# Fitting a minibinder to the helical face of PexRD54

The surface this binder covers is mostly helical: a patch of leucines, isoleucines and phenylalanines, bordered by a histidine and several charged side chains. It belongs to the RxLR effector PexRD54 WY domain-containing protein of Phytophthora cactorum, and the sequence here may be a single domain of that protein.

Target: MKLFNKEHPMKQTSLVTTLASHFEYDGLAKIIEAAKAVPKTAKFAKRLEFELIQRWLAQEKNPDEVFQLLKLDVMRYDLFEKPELFTWVKYVDDFNKMYPEQETTLFAKMSKLVDESALVDMLVKAKSVVSTEKLALRVQAEQTKLWLQNQRTPDDLFTLLRLDKAGDSLLENPIFDAWIKYADDFREMYPQVKYGSHCDNR

Starting design, a 78-residue minibinder with three helices: DDDDDDDEEFEKALMKILKSLDKIKKKVKKKSGGGGSSSSSAEKSAYVKELQKIAQEDPQNPVLKAVVAFLLKLVNAQ

The two are predicted to dock like this:
């Protein structure tokens, strides 16, 4: 058994382990996302992403730790501009499946980083970009769900979203369109709740 | 014709080149007297030079070209 056994222990070393010894995880995740968009490298990039996620799951890294490894924790208003975010979201989805009692979400994370008004502005911008649109819609749906669950009135949101200060540009504001949809959903879910109500004797 | 065979060739070439980069990293570390940064300017420059050298050894190899392009993007993302 000359050298075959020594070669076999090194066969346990994954490509991801070797890449991580040369490159930081944020750069690696960024390039993986770029390679997924190129048909010639897409299959390889998806395999590499899977191995990276499996490595972190095997190491029992929680989503907050992975967020830091991807250097997303220093981001605020530019978080959706970082391709590394998609790697983190995939990890969180797998982590939440394995540990549903410890569920976390991108919405929960962002709510600690920026205020509600800033998050709405970020989501409007992210929805206008093809690569981030689906993720932005997921976060927006979670934000809206929380507002509805807490019975946040459309009047409260109108002020929170600064629509009361939009002036002549109100009808052109994309946030106003989202507010109209919320008001319709709120009326349907809570027909007995009154907001900004004026007792009309007529 | 099989995409799985192409992926294996890409991955094997990638691992071989990464072993070459490991030797470069050790050489740069010796020269600097044990500088702690894994993303130093000297290391990046040495990686770029080695990757360009490897690409020039077989410039018509599409697999090698793709691997070098991938690694250059990683170096530049640091």
């Amino acid at each position: 058994m000359k050298l075959f056994n020594k070669e076999h222990p090194m066969k346990q070393t994954s490509l991801v382990t070797t890449l991580a010894s040369h490159f930081e995880y944020d750069g690696l995740a960024k390039i993986i996302e770029a390679a997924k968009a190129v048909p010639k490298t897409a299959k390889f990039a998806k395999r590499l992403e899977f191995e990276l996620i499996q490595r972190w799951l095997a190491q029992e890294k929680n989503p907050d730790e992975v967020f830091q490894l991807l250097k997303l924790d220093v981001m605020r208003y530019d978080l959706f501009e970082k391709p590394e975010l998609f790697t983190w979201v995939k990890y969180v989805d797998d982590f939440n499946k394995m540990y549903p009692e410890q569920e976390t979400t991108l919405f929960a994370k962002m709510s600690k980083l920026v205020d509600e008004s800033a998050l709405v502005d970020m989501l409007v911008k992210a929805k206008s970009v093809v690569s981030t649109e689906k993720l932005a819609l997921r976060v927006q749906a979670e934000q809206t769900k929380l507002w509805l669950q807490n019975q946040r009135t459309p009047d409260d949101l109108f002020t929170l979203l600064r629509l009361d200060k939009a002036g002549d540009s109100l009808l052109e504001n994309p946030i106003f369109d989202a507010w109209i949809k919320y008001a319709d959903d709120f009326r349907e879910m809570y027909p007995q709740v009154k907001y900004g109500s004026h007792c009309d004797n007529r | 014709d099989d995409d799985d065979d192409d992926d294996e060739e890409f991955e094997k070439a990638l691992m071989k080149i990464l072993k070459s980069l490991d030797k470069i990293k050790k050489k740069v570390k010796k020269k600097s007297g044990g500088g702690g940064s894994s993303s130093s300017s000297a290391e990046k420059s040495a990686y770029v030079k080695e990757l360009q050298k490897i690409a020039q050894e077989d410039p018509q190899n599409p697999v090698l070209k793709a691997v070098v392009a991938f690694l250059l993007k990683l170096v530049n993302a640091q």

Every structure and every effect on binding below is a computational prediction, with nothing measured. Each step applies one or more swaps to the binder and is compared with the running best. Swaps carry forward only when the step improves on it.

## Helix 3 and its neighbours

The first swap is V68→I, at a helix 3 position with no lasting target contact. The predicted outcome for binding is an improvement, and I68 is kept. The isoleucine makes no stable contact either, though the binder's A77 now rests against target G27. The larger side chain may adjust how the helix sits, but the contacts do not establish that.

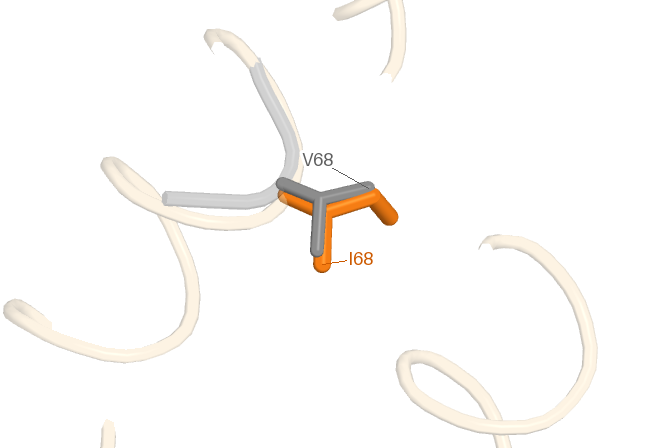
V68→I, with no target residue near enough to draw; close-ups show the old side chain in gray, the new in orange and target residues in blue. Throughout, dashed lines are the polar contacts of just the one model drawn; the text goes by what most predictions agree on, which may be fewer bonds.

Next come K73→Y, L74→F and A77→G. All three original residues touch target I31, while L74 also meets target F23 and L28, and A77 meets target G27. The computed call is much weaker binding than the running best. The binder can no longer be placed reliably. Larger rings may crowd the patch and glycine may loosen the helix, but their effects cannot be separated.

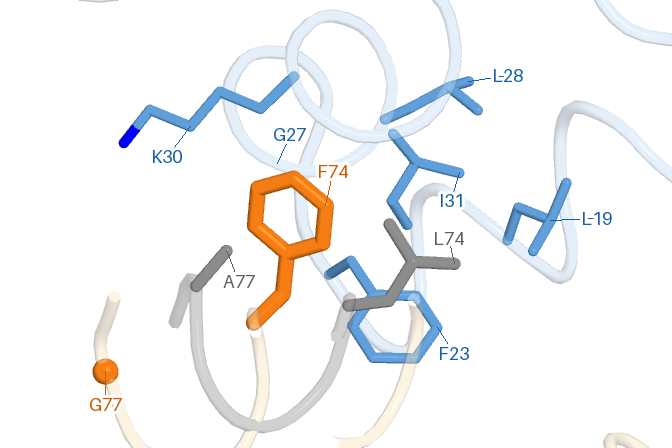
L74→F and A77→G beside target F23, G27, L28 and I31.

D22→L, L71→F and K73→A change residues that lie against target H22, F23 and I31, respectively. The prediction is that they leave the binder holding far less tightly. No dependable bound arrangement emerges, so crowding around target H22 and F23 is only a guess at the cause.

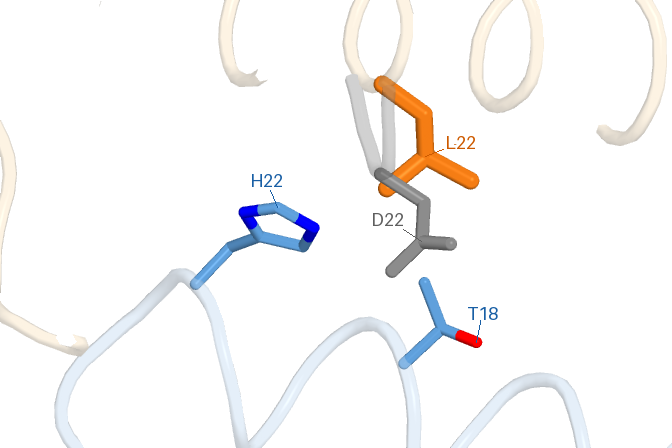
D22→L beside target T18 and H22.

## Helix 1 and the polar rim

K25→R and K26→Q are paired with another try of K73→A. K25 hydrogen-bonds to the backbone of target S21, K26 has no regular partner, and K73 leans on target I31. With these in place, the binder is predicted to outbind the running best, and all three carry forward.

R25 keeps the hydrogen bond and adds contact with target H22, while A73 still reaches target I31. The binder's D7 loses a salt bridge to target R47. Arginine's flat end suits a histidine ring, a plausible but unisolated source of the gain. K73→A now also looks unlikely to explain the previous loss alone.

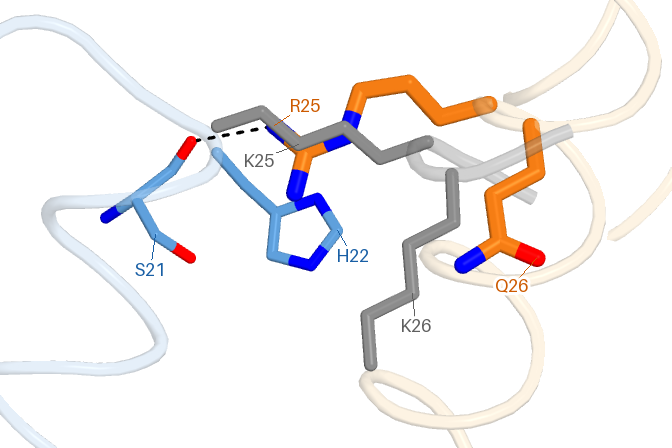
K25→R and K26→Q beside target S21 and H22.

D4→K and E11→P replace the salt-bridge partners of target K43 and R47, with E11 also touching target L15. Alongside them, R25→A shortens the arginine at target S21 and H22. The modelled outcome is a loss of binding. K4 has no lasting contact, P11 meets target F44, and A25 only grazes target H22. The missing polar bonds probably matter, and proline may also disturb the helix.

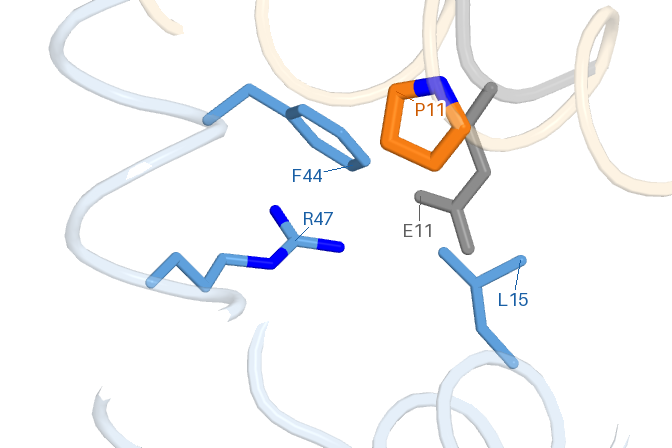
E11→P beside target L15, F44 and R47.

The next step combines L18→V, L71→M and A73→G. The binder's L18 spans target T18, L19 and H22, while L71 touches target F23 and A73 target I31. Computed binding comes out greatly weakened. V18 reaches only target T18, and G73 hardly meets target I31. M71 holds on to target F23, but the binder's Y47 loses it. The shorter side chains likely leave gaps, and both valine and glycine are poorer helix formers than the residues they replace.

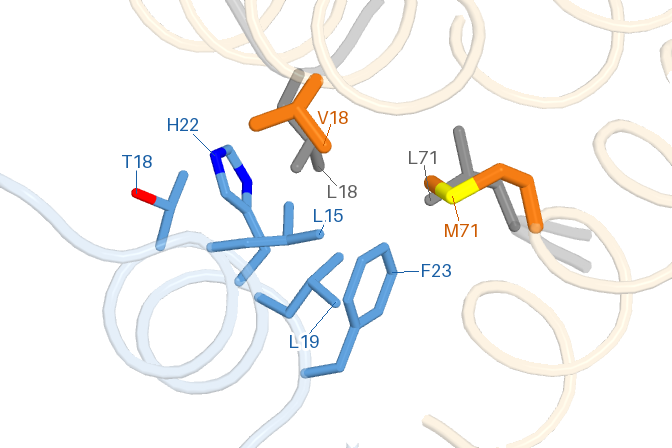
L18→V and L71→M beside target T18, L19, H22 and F23.

## Around the edges of the patch

D5→E, K29→R and L64→A alter three residues with no persistent target contact. They probably leave the binder holding about as tightly, by prediction, and are not kept. None of the replacements engages the target, which fits the lack of change.

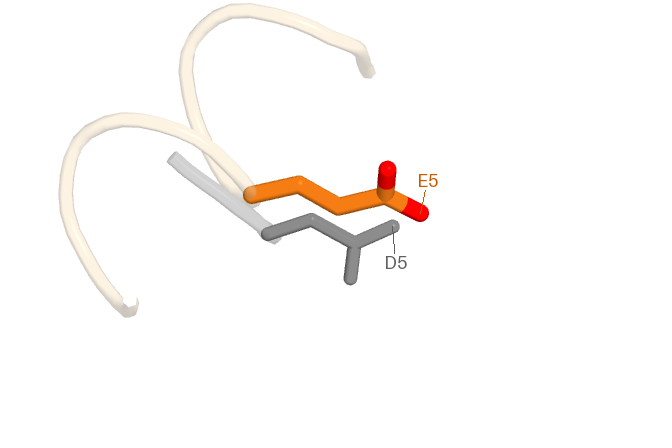
D5→E, with no target residue close enough to show.

D3→L and E11→I replace acids paired with target K43 and R47, while A77→R enlarges the residue against target G27 and I31. With these in place, the binder is expected to fall far short of the running best. L3 just brushes target K43, I11 retains only target L15, and R77 keeps target I31 but loses G27. Giving up salt bridges on a positively charged rim is a likely cost, and the bulk at 77 may add to it.

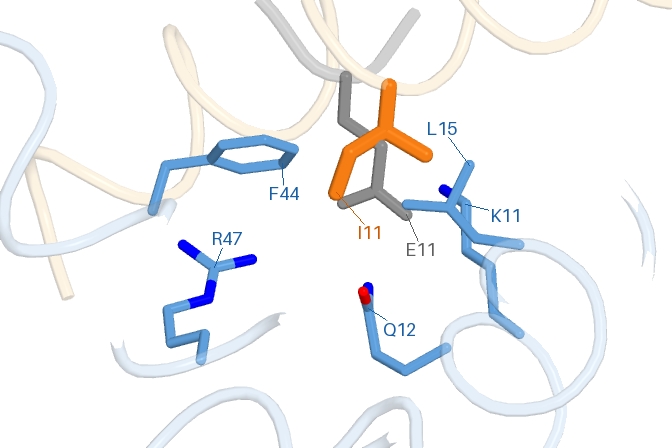
E11→I beside target L15, F44 and R47.

A66→Q is tried alone, at a position without a stable target partner. The predicted outcome is essentially no change in binding, so A66 stays. The glutamine only skims target K40, apparently too lightly to matter.

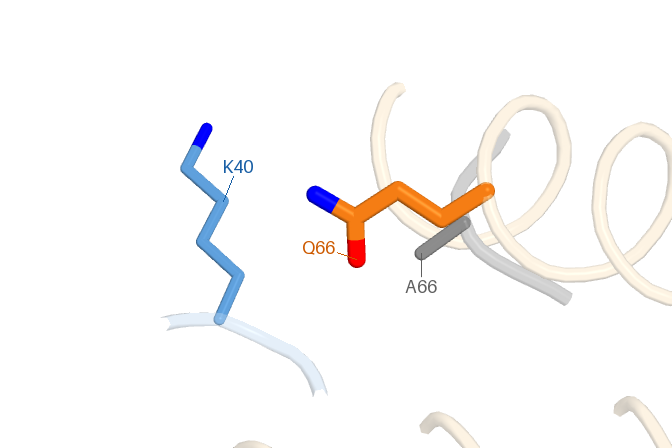
A66→Q beside target K40.

A66→Q returns with E11→V and R25→Y. E11 contacts target L15 and R47, and R25 contacts target S21 and H22. The computed call is sharply weakened binding. V11 lies against target L15 and F44 without a salt bridge, Y25 has no lasting contact, and Q66 again skims target K40. Since A66→Q alone is neutral, the polar bonds lost at 11 and 25 are the likelier causes.

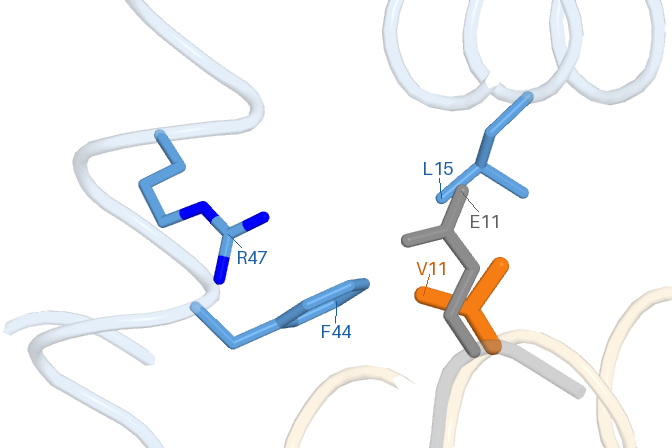
E11→V beside target L15, F44 and R47.

A77→K, on its own, replaces the alanine lying against target G27 and I31. It is predicted to leave the binder holding less tightly. The lysine touches target K30 and I31 but no longer G27. A small residue probably fits better against that glycine, and a positive charge beside the target's lysine may be unwelcome.

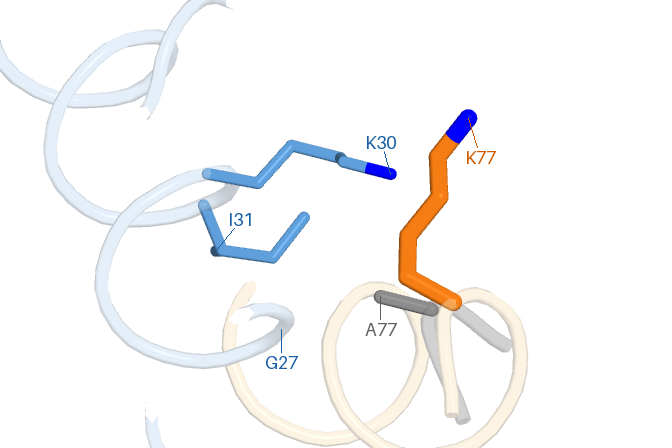
A77→K beside target G27, K30 and I31.

## The hydrophobic centre and its flanks

E11→Q, L21→F and L74→E come together. E11 meets target L15 and R47, L21 lightly touches target H22, and L74 sits among target F23, L28 and I31. With these swaps, the binder is predicted to underperform the running best by a wide margin. Its placement becomes uncertain, so new contacts cannot be read. Putting a charge into a hydrophobic site is a plausible cause, as is neutralising the acid at 11.

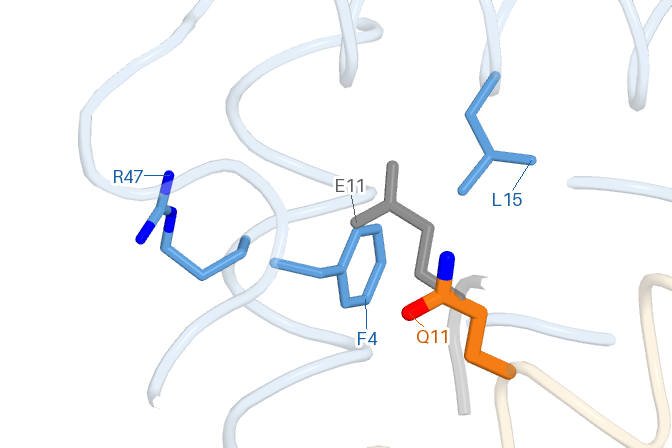
E11→Q beside target F4, L15 and R47.

M15→I, F70→V and Q78→M follow. The binder's M15 touches target L15, F70 bridges target I31 and F44, and Q78 rests on target F23. The modelled outcome is a large loss of binding.

V70 keeps only target I31, while I15 and M78 scarcely reach their partners. The binder shifts: its L14, R25 and L71 gain contacts, but A73 and A77 leave target I31, and L74 leaves target L28. Losing the ring at 70 may be what lets it slide.

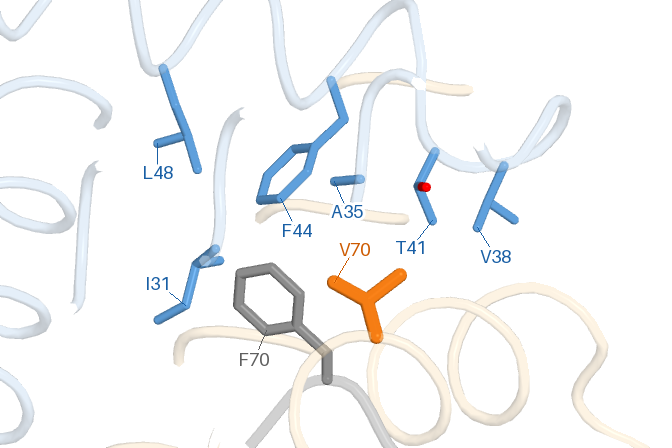
F70→V beside target I31, A35, F44 and L48.

F10→L and L14→F exchange side chains at two positions on target F44, with L14 also touching target L15. V75→W accompanies them, enlarging a residue on target F23. Computed binding is far weaker than the running best. L10 and F14 keep their partners, but W75 only grazes target F23. Elsewhere, the binder's R25, Y47 and F70 lose their packing against target H22, F23 and F44, respectively. The added bulk may be propping the surfaces apart.

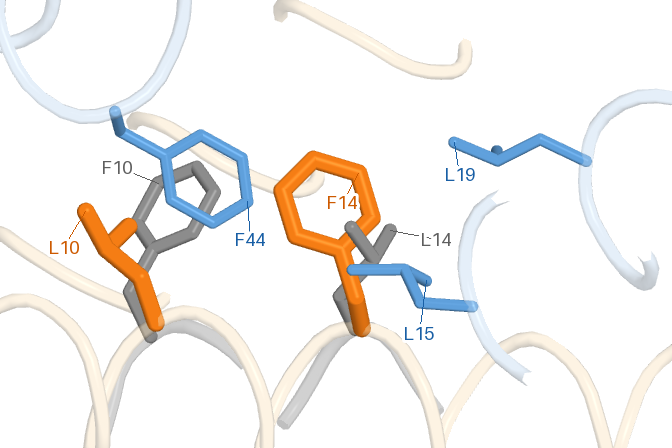
L14→F and F10→L beside target L15, L19 and F44.

Next are D7→A, L14→A and E43→V. D7 brushes target K43 and F44, L14 touches target L15 and F44, and the binder's E43, on helix 2, has no steady partner. The prediction is that they leave the binder holding more tightly, and all three are kept.

A7 skims target F44 and R47, A14 retains only target L15, and V43 makes no lasting contact. The binder's F10 gains target K40 and its F70 gains target I32 and L48, although L71 leaves target F23. A smaller residue at 14 may let the two rings settle in, though no swap is tested alone.

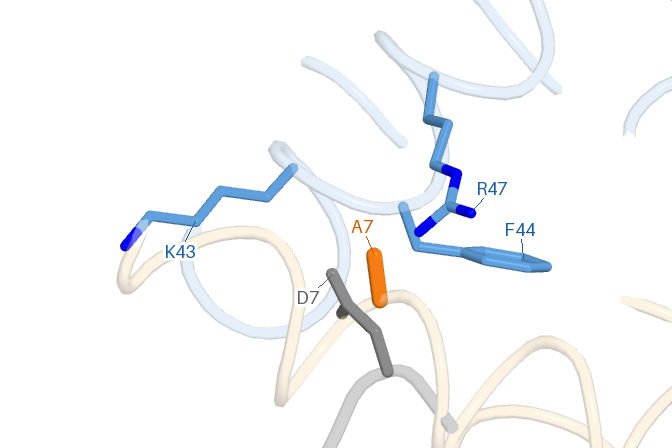
D7→A beside target K43, F44 and R47.

D4→Y, E11→R and V75→P are tried together. D4 now lightly touches target R47, and V75 lies on target F23. E11 holds target L15 and R47 but sits near the like charge of target E51. With these in place, the binder is expected to bind far more weakly than the running best. No trustworthy placement is found. Arginine may repel target R47, and proline may distort helix 3.

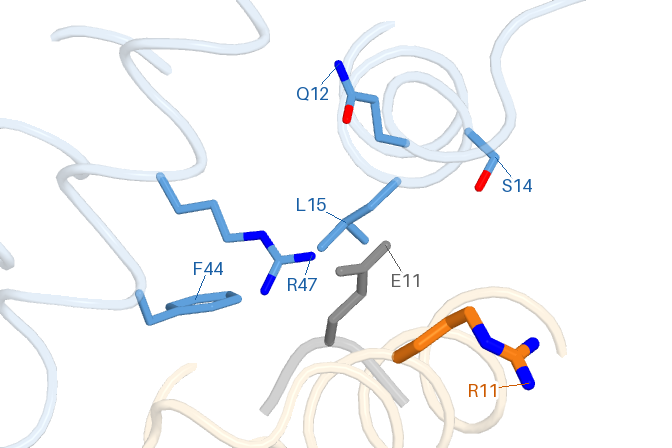
E11→R, with the variant laid onto the earlier design's pose, beside target L15, F44 and R47.

E8→M, A14→N and A66→D come next. A14 rests on target L15, while E8 grazes target R47 and A66 grazes target K40 and T41. The predicted outcome is a large loss of binding.

M8 has no stable contact, N14 still meets target L15, and D66 touches the target only lightly. The binder moves: its F10 trades target K40 and T41 for R47, its D3 stops packing against target K43, and its L21 and V67 pick up contacts. A polar asparagine against leucine could prompt this, but the cause is unresolved.

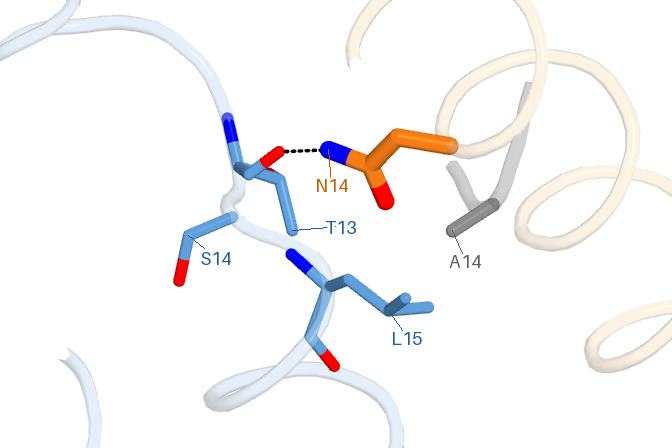
A14→N, with the old binder laid onto the new pose, beside target T13, S14 and L15.

M15→Y, L74→M and A77→N form another step. M15 touches target L15, L74 sits among target F23, L28 and I31, and A77 meets target I31. The computed call is weakened binding. Y15 and M74 keep the same partners, N77 exchanges target I31 for a hydrogen bond to target K30, and the binder's F70 gains target L19. These contacts do not clearly explain the loss, though it fits a preference for alanine at 77.

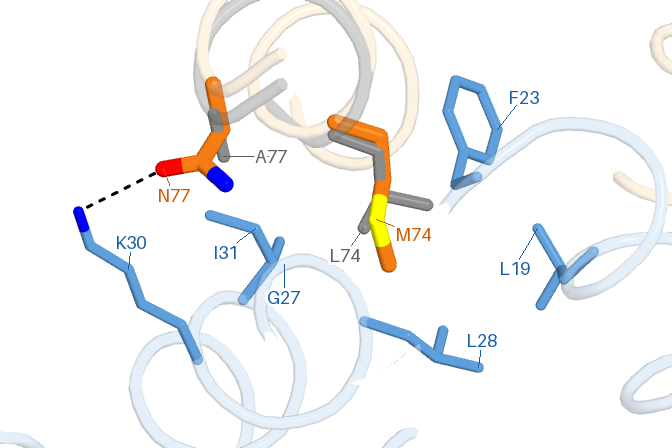
L74→M and A77→N beside target F23, L28, K30 and I31.

## The interface as a whole

The best design carries V68→I, K25→R, K26→Q, K73→A, D7→A, L14→A and E43→V. It is predicted to bind far better than the start, with a confidently modelled interface.

Final design: DDDDDDAEEFEKAAMKILKSLDKIRQKVKKKSGGGGSSSSSAVKSAYVKELQKIAQEDPQNPVLKAVIAFLLALVNAQ

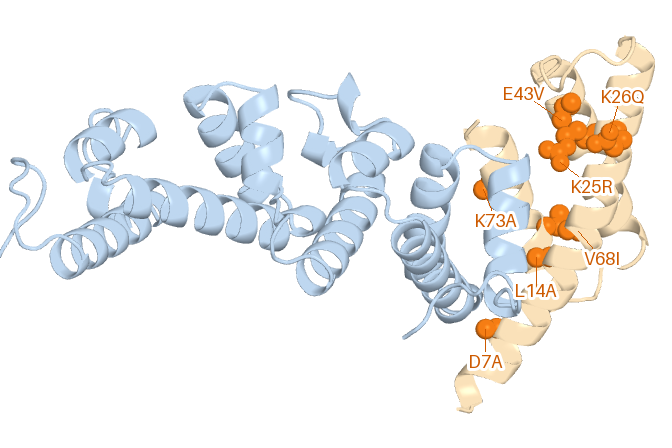
The final complex, with the target in pale blue, the binder in pale orange and side chains that differ from the start as orange spheres.

The predictions favor a hydrophobic centre of well-matched sizes. That means phenylalanines at binder positions 10 and 70 around target F44, leucine at 18 across target T18, L19 and H22, and leucine at 74 among target F23, L28 and I31. Alanines at 14, 73 and 77 appear to let the helices lie close. Of these, only 77 is probed by a lone swap, and most preferences here are inferred from combinations.

At the rim, they favor acids at binder positions 3 and 11, facing target K43 and R47, and arginine at 25, facing target S21 and H22. The binder's Y47, never swapped, hydrogen-bonds to target H22 and joins V75 and Q78 in covering target F23.

The changes to avoid are those that accompany weaker predicted binding: removing the acid at 11, shrinking 18 or 70, adding bulky rings at 14, 74 or 75, putting a charge at 74 or a long basic residue at 77, and placing proline or glycine in the contact helices.